A helical surface that mixes hydrocarbon with charge poses a double problem for a binder. Its nonpolar side chains gain from being covered, while the acids and bases beside them resist losing their water unless they are offered a polar partner. The YtzH-like protein of Caldibacillus debilis presented such a surface, with methionine, leucine and tyrosine set among charged residues, and the binder was a nanobody of 115 residues.

Target sequence: MPLDHIHQMQLLKDLLEDHYSDAAGTVAEYEQIERTVKSLLADGSIDESFKAVLMDVYEYGQKGKNTNRPESHIQNHRERLAEWIGLLGQISE

Starting nanobody: QVQLQESGGGLVQAGGSLRLSCAASGSSVSEKRTTWYRQAPGKQREWVATMFSDGFTIYASSVEGRFTLSRDNAKNTVYLQMNSLKPEDTAVYYCNLREDRKDYWGQGTQVTVSS

A model of the two together, with the target as the first chain:
């Protein structure tokens, strides 16, 4: 397990926590989510069940980046954001 | 109503190639995540490859370099090109379309690779 995985997972968790706390995300924040998830998915050592979560987070970032209604995007994902934040906390410990 | 139809399976010699198709109706493949899974007899369903709506693709390590995803938006179809096939690739291959939190599955297409 490379140290870069832990740092990337913590970065992803921090980004999602910021979205959970805020009314809207920025395009730059969504782009960072996408880049971080792509880096994690490219690593062949990531557990299969965690890959499924990362794929859902990738779509959240992609759709958030392209949305005309950024407040609605976060609101529609609040339960999923809380779920993902919890899962990332368990894995990155 | 989302429906998926896989095709292109068959019997092939080791080292050969097949192209699987997953034709969708009721939803667009260009706006959704599409995934191929496979299941050999007596084994759990195994993830093979995923294409996201923006064209980003990822592959299981067992198939990377041999399998390639592509799509034809005009035909609303995703393709899995399988090259350098091995007997261990023998399985029923399933196409999955994920729309938000719902998964839609095709009926599967059999791929058999003989040695």

Residues are numbered sequentially along each chain, not by an antibody scheme. All structures and binding effects described here were computed, and only experiments could confirm them.

In the starting model, the nanobody's W47, T50, F52 and I58 gathered around the target's M55, while its R33 and R98 reached toward acidic residues nearby. This design served as the first lead, and each candidate was made from the current lead and compared with it.

The first candidate changed T to W at position 50, in CDR2, and was predicted to diminish binding sharply. The threonine had rested against the target's M55, whereas the tryptophan variant could not be placed on the target reliably. An indole ring probably needed more room than this position offered.

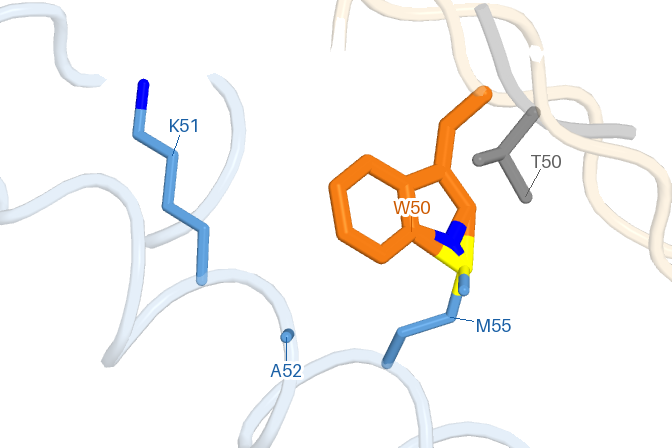
The T to W mutation at position 50 near the target's K51, A52 and M55, with the old side chain in gray, the new one in orange and target residues in blue. The close-ups each come from a single predicted structure, whose polar contacts are dashed; the discussion ignores those that don't recur across predictions.

Changing F to L at position 52, also in CDR2, was predicted to diminish binding. The phenyl ring had spanned the target's M55, Y58 and E59, and leucine kept M55 and Y58 but fell short of E59. The nanobody's W47 gained contact with the target's E48, but its S53 lost a hydrogen bond to Q62 and its F56 parted from Y58. Hydrophobicity alone apparently could not replace a broad, flat ring.

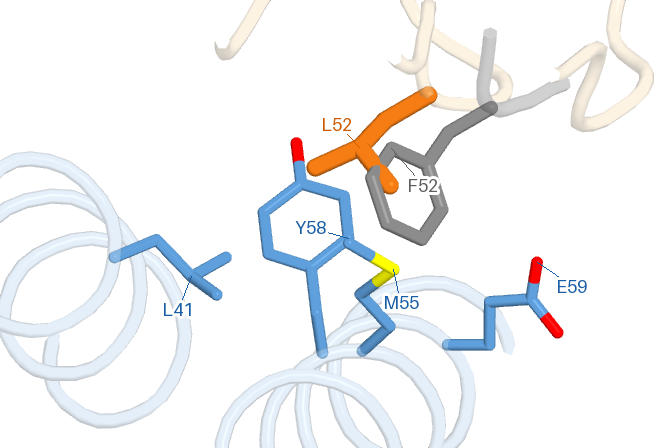
The F to L mutation at position 52, with the target's L41, M55, Y58 and E59.

For F to T at position 56, further along CDR2, the prediction was a boost in binding. Phenylalanine had lain against the target's K38 and Y58, while threonine only grazed Y58. The nanobody shifted, bringing its W47 onto the target's L41 and its I58 onto K38, although its D54 gave up a hydrogen bond to Y58. Removing the bulky ring may have let the neighbors settle more favorably. This candidate became the current lead.

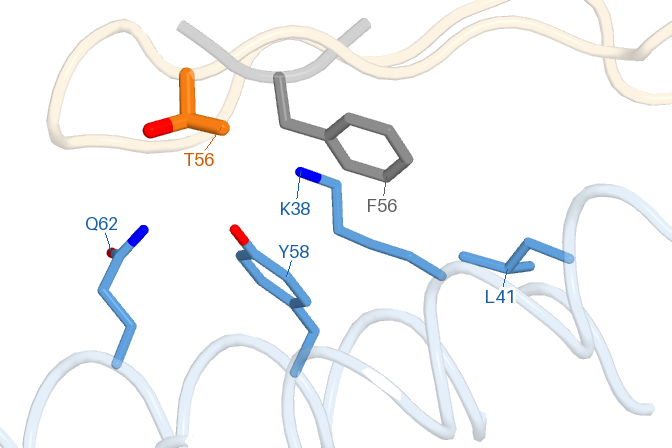
The F to T mutation at position 56, with the target's K38, L41, Y58 and Q62.

A candidate with F to A at position 52 was predicted to diminish binding severely. With only a methyl group in place of the ring that had covered the target's M55, Y58 and E59, no dependable binding arrangement emerged. As with leucine, the likely cause was lost coverage of this patch, here far more extensive.

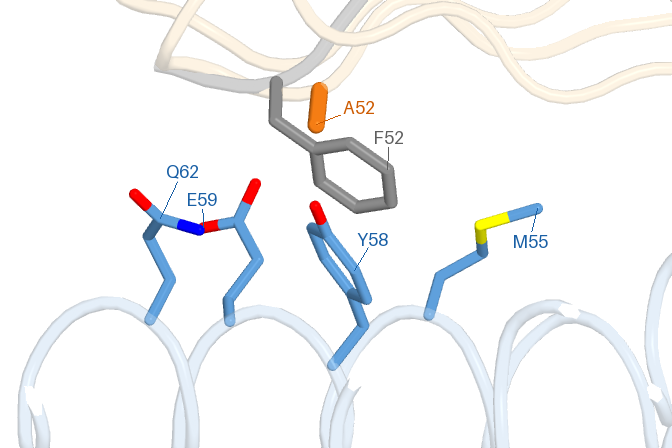
The F to A mutation at position 52, with the target's M55, Y58, E59 and Q62.

Mutation of I to Y at position 58, in CDR2, was predicted to diminish binding greatly. Isoleucine had touched the target's K38 and L41, and tyrosine retained only K38. That difference hardly explained so large an effect, though a rigid ring may have been difficult to accommodate here.

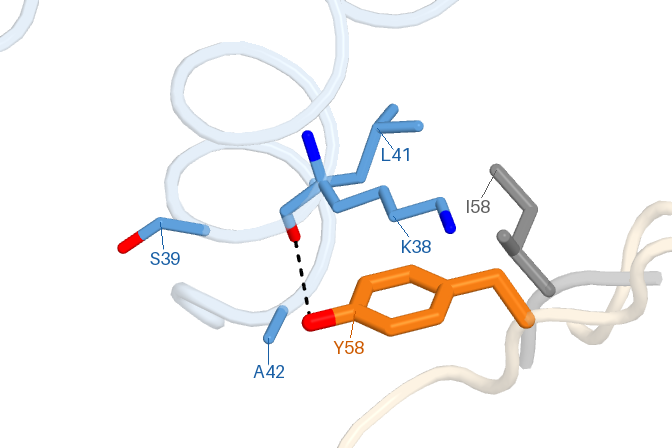
The I to Y mutation at position 58, with the target's K38, S39, L41 and A42.

In CDR1, R to K at position 33 was predicted to diminish binding steeply. Arginine had formed salt bridges with the target's D56 and E59, lain along M55 and E59, and donated a hydrogen bond to the M55 backbone. Lysine preserved the charge, yet its placement on the target was left uncertain. The position seemed to need the guanidinium group, which reaches farther than an amine and donates hydrogen bonds in several directions.

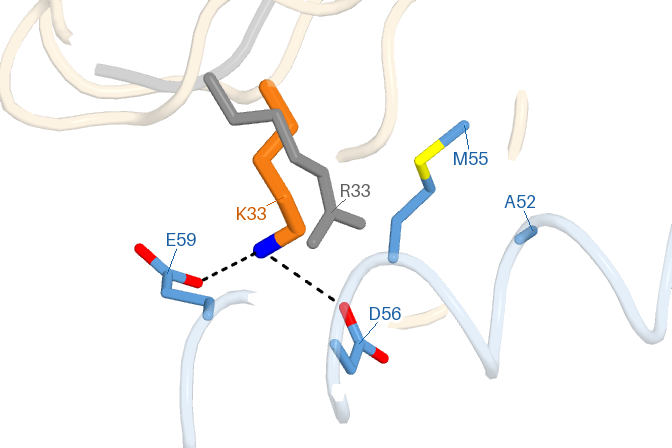
The R to K mutation at position 33, with the target's A52, M55, D56 and E59.

The next candidate carried R to F at position 33, and this too was predicted to diminish binding heavily. No trustworthy complex was obtained. A phenyl ring could supply neither the salt bridges to the target's D56 and E59 nor the backbone hydrogen bond, so bulk appeared to be no better a substitute for arginine than charge alone.

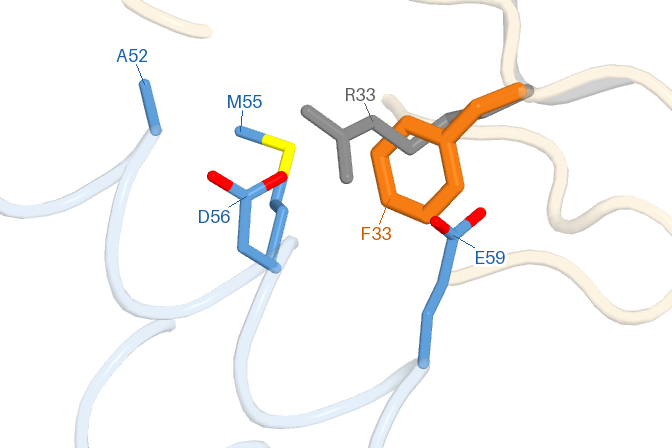
The R to F mutation at position 33, laid onto the earlier design's pose, with the target's A52, M55, D56 and E59.

With I to E at position 58, predicted binding was essentially unchanged. Glutamate stayed against the target's K38, without a salt bridge, and let go of L41, while the nanobody's S53 gained side-chain and backbone hydrogen bonds to the target's E59. These changes may have offset one another. Since glutamate and tyrosine both lost L41, that loss alone was unlikely to account for the tyrosine result. The current lead was kept.

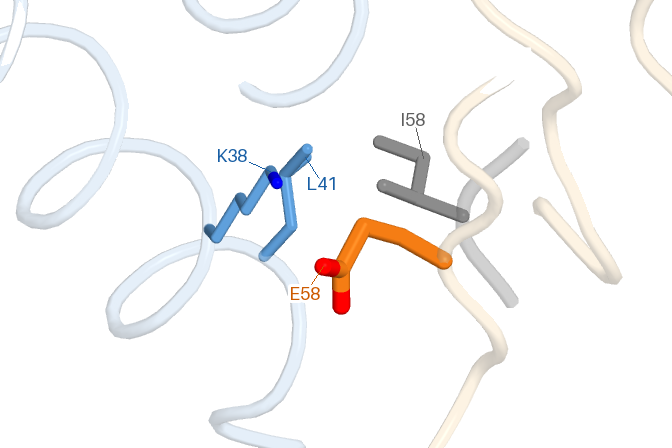
The I to E mutation at position 58, with the target's K38 and L41.

Replacing S with L at position 53, in CDR2, was predicted to leave binding about where it stood. Serine's hydrogen bond to the target's Q62 gave way to contact between leucine and the target's E59. The exchange appeared to be an even one, and it was not carried forward.

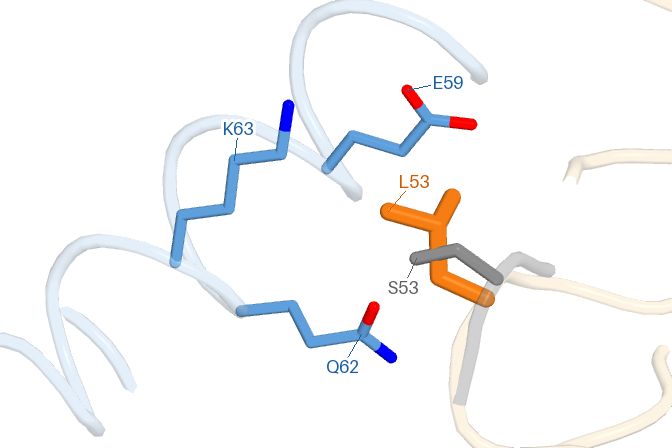
The S to L mutation at position 53, with the target's E59, Q62 and K63.

One candidate combined I to P at position 58 with R to M at position 98, in CDR3, and was predicted neither to boost nor to diminish binding appreciably. Proline left the target's K38 and only brushed L41. Methionine lost arginine's salt bridge to the target's D56 and found no lasting partner, while the nanobody's D54 regained its hydrogen bond to the target's Y58. The salt bridge seemed dispensable in this setting, although the separate effects were unknown. Neither mutation was retained.

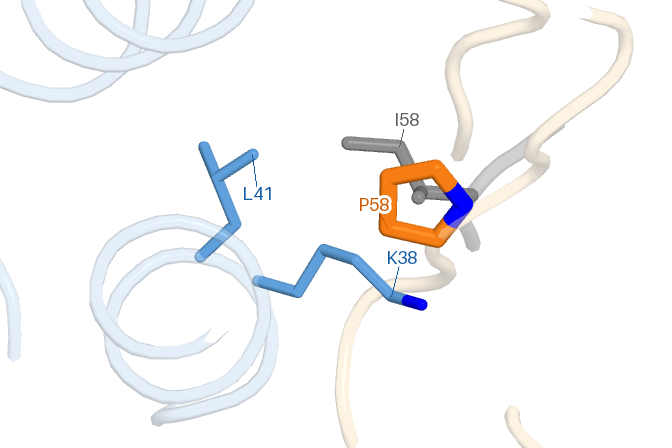
The I to P mutation at position 58, with the target's K38 and L41.

Changing I to M at position 58 was predicted to boost binding. Methionine kept the contact with the target's K38 and traded L41 for the target's Y58. Its flexible, unbranched chain and polarizable sulfur suit aromatic neighbors, and may have allowed a fit that the other residues tried here could not achieve. The current lead now carried T56 and M58.

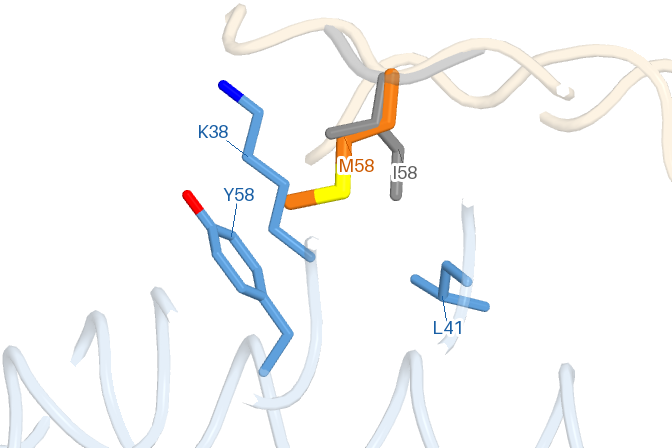
The I to M mutation at position 58, with the target's K38, L41 and Y58.

For F to K at position 52, the calculation predicted greatly diminished binding. The ring's contacts with the target's M55, Y58 and E59 were replaced by no convincing arrangement at all. Lysine might in principle have paired with E59, but it probably covered the patch poorly while bringing a charge into largely nonpolar surroundings.

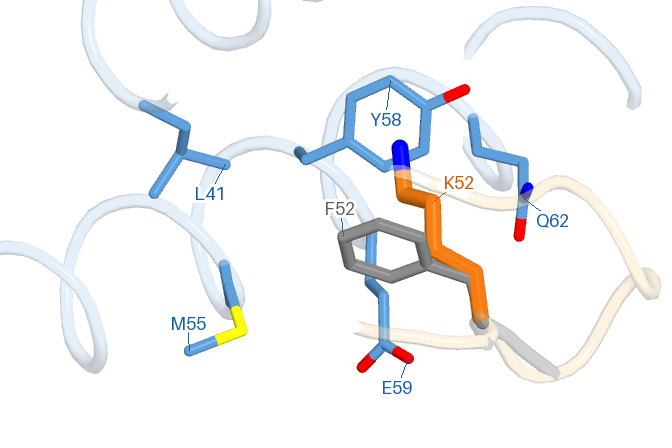
The F to K mutation at position 52, laid onto the earlier design's pose, with the target's L41, M55, Y58, E59 and Q62.

Together, K to Y at position 32, in CDR1, and R to Y at position 101, in CDR3, were predicted to boost binding. Neither residue at position 32 engaged the target consistently. At position 101, arginine had sat close to the like charge of the target's R80, whereas tyrosine lay against both R80 and D56. The nanobody's R33 also gained a hydrogen bond to the backbone of the target's A52. Relief of charge repulsion was a plausible contribution, but neither mutation was tested alone. Both passed into the current lead.

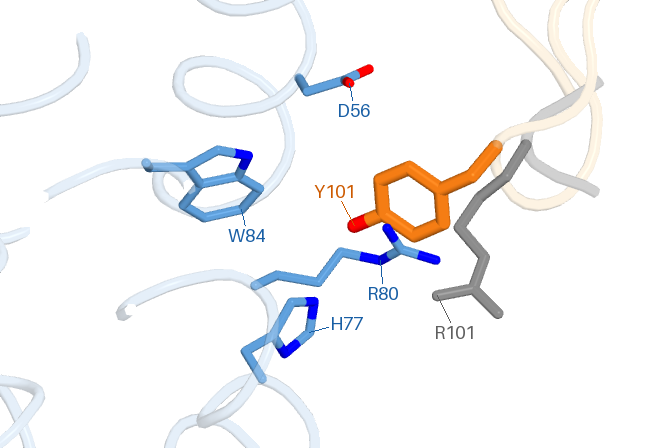
The R to Y mutation at position 101, with the target's D56, H77, R80 and W84.

Mutation of D to S at position 54, in CDR2, made little difference to predicted binding. Aspartate had leaned against the target's Q62, and serine formed a hydrogen bond with it. Such a bond may gain little when water can satisfy both partners equally well, and the current lead kept its aspartate.

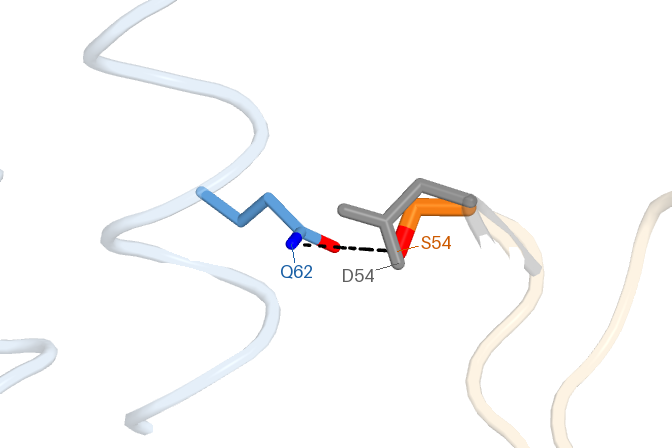
The D to S mutation at position 54, with the target's Q62.

A candidate pairing T to V at position 56 with Y to L at position 101 was predicted to bind much as the current lead did. Valine, similar in shape to threonine, likewise only skimmed the target's Y58. Leucine remained against the target's R80 but lost D56. Unless opposing effects cancelled, neither the threonine hydroxyl nor the tyrosine ring was essential. The pair was not adopted.

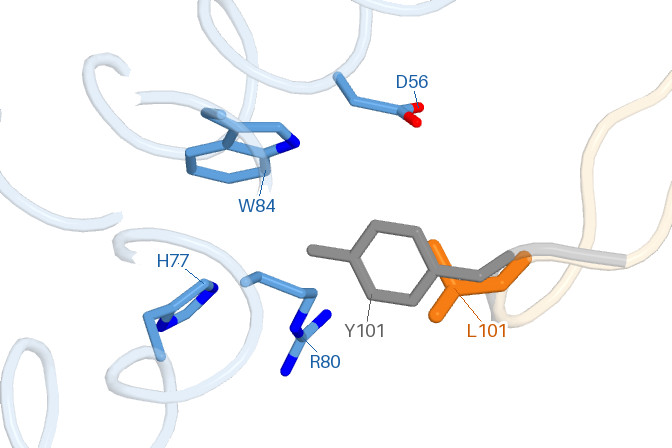
The Y to L mutation at position 101, with the target's D56, H77, R80 and W84.

With Y to E at position 101, predicted binding again held steady. Glutamate lost contact with the target's D56 but stayed against R80 and formed a salt bridge with it. The cost of stripping water from the charges may have consumed the benefit of pairing them. Tyrosine remained in the current lead.

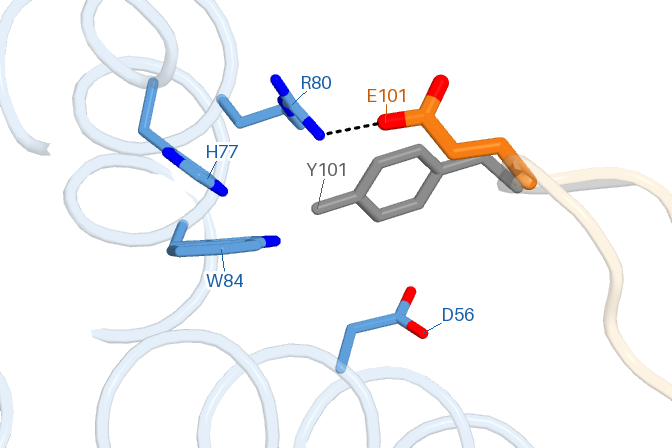
The Y to E mutation at position 101, with the target's D56, H77, R80 and W84.

Combining F to M at position 52 with R to F at position 98 was predicted to diminish binding markedly. Methionine touched the target's Y58 and E59 but no longer M55, and phenylalanine met the target's D56 without a salt bridge. The nanobody's T56 moved against the target's Y58 and hydrogen-bonded to it, but its R33 lost the bond to the target's A52 and its Q44 parted from E48. Earlier candidates cast suspicion on position 52, although a ring at position 98 could also have contributed.

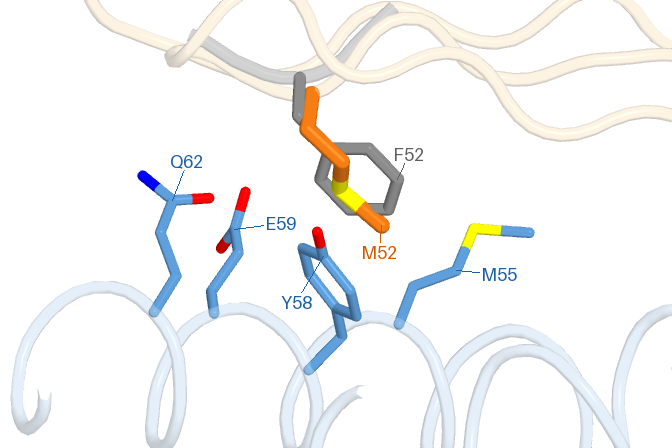
The F to M mutation at position 52, with the target's M55, Y58, E59 and Q62.

Changing T to D at position 50 was predicted to diminish binding. Aspartate still touched the target's M55, but the nanobody's R33 lost its hydrogen bond to the backbone of the target's A52 and its close fit against E59. A carboxylate was probably costly to bury beside methionine and may have disturbed the arginine. Taken with the tryptophan result, this suggested a position suited to a small, neutral residue.

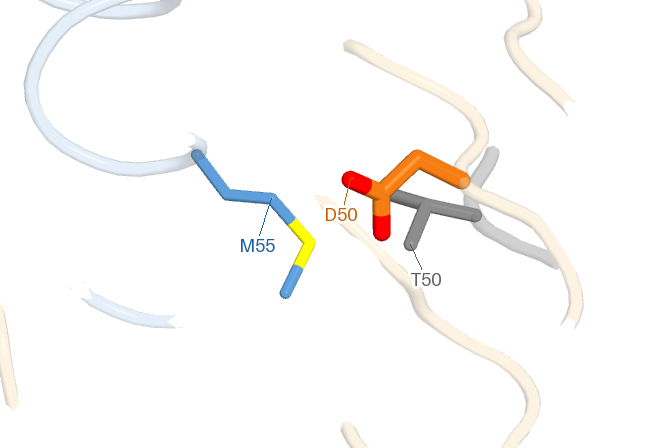
The T to D mutation at position 50, with the target's M55.

The best design overall therefore carried K to Y at position 32, F to T at position 56, I to M at position 58 and R to Y at position 101. It was predicted to bind far better than the starting nanobody, and its interface was modelled with confidence.

Final nanobody: QVQLQESGGGLVQAGGSLRLSCAASGSSVSEYRTTWYRQAPGKQREWVATMFSDGTTMYASSVEGRFTLSRDNAKNTVYLQMNSLKPEDTAVYYCNLREDYKDYWGQGTQVTVSS

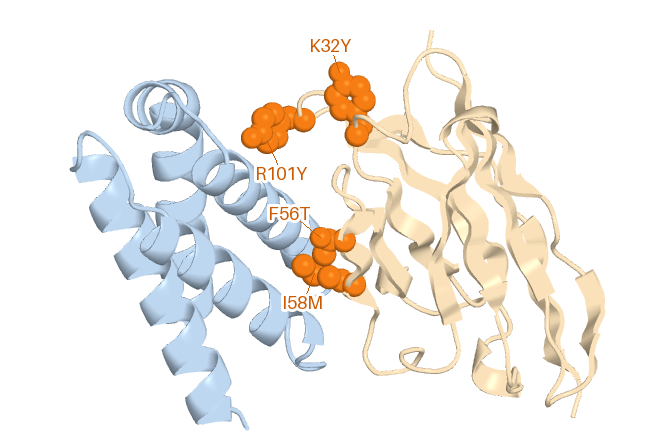
The whole final complex, with the target in pale blue, the nanobody in pale orange and the side chains that differ from the start as orange spheres.

The predictions favored a binder built around the target's M55 and its neighbors. Arginine at position 33 paired with the target's D56 and E59 and with its backbone, phenylalanine at position 52 covered M55, Y58 and E59, and a small, neutral threonine at position 50 rested on M55. The framework's W47, never varied, lay across the target's L41, K51 and M55. Beside this core, the predictions favored a small residue at position 56 and a flexible methionine at position 58, against the target's K38 and Y58.

Positions 53 and 54 tolerated the alternatives tried. Position 101 accepted neutral or acidic residues facing the target's R80, and a positive charge there was probably best avoided. The clearest changes to avoid, by these predictions, were replacing R33 or F52, introducing a large ring at position 50 or 58, and placing an acid at position 50 against the target's methionine.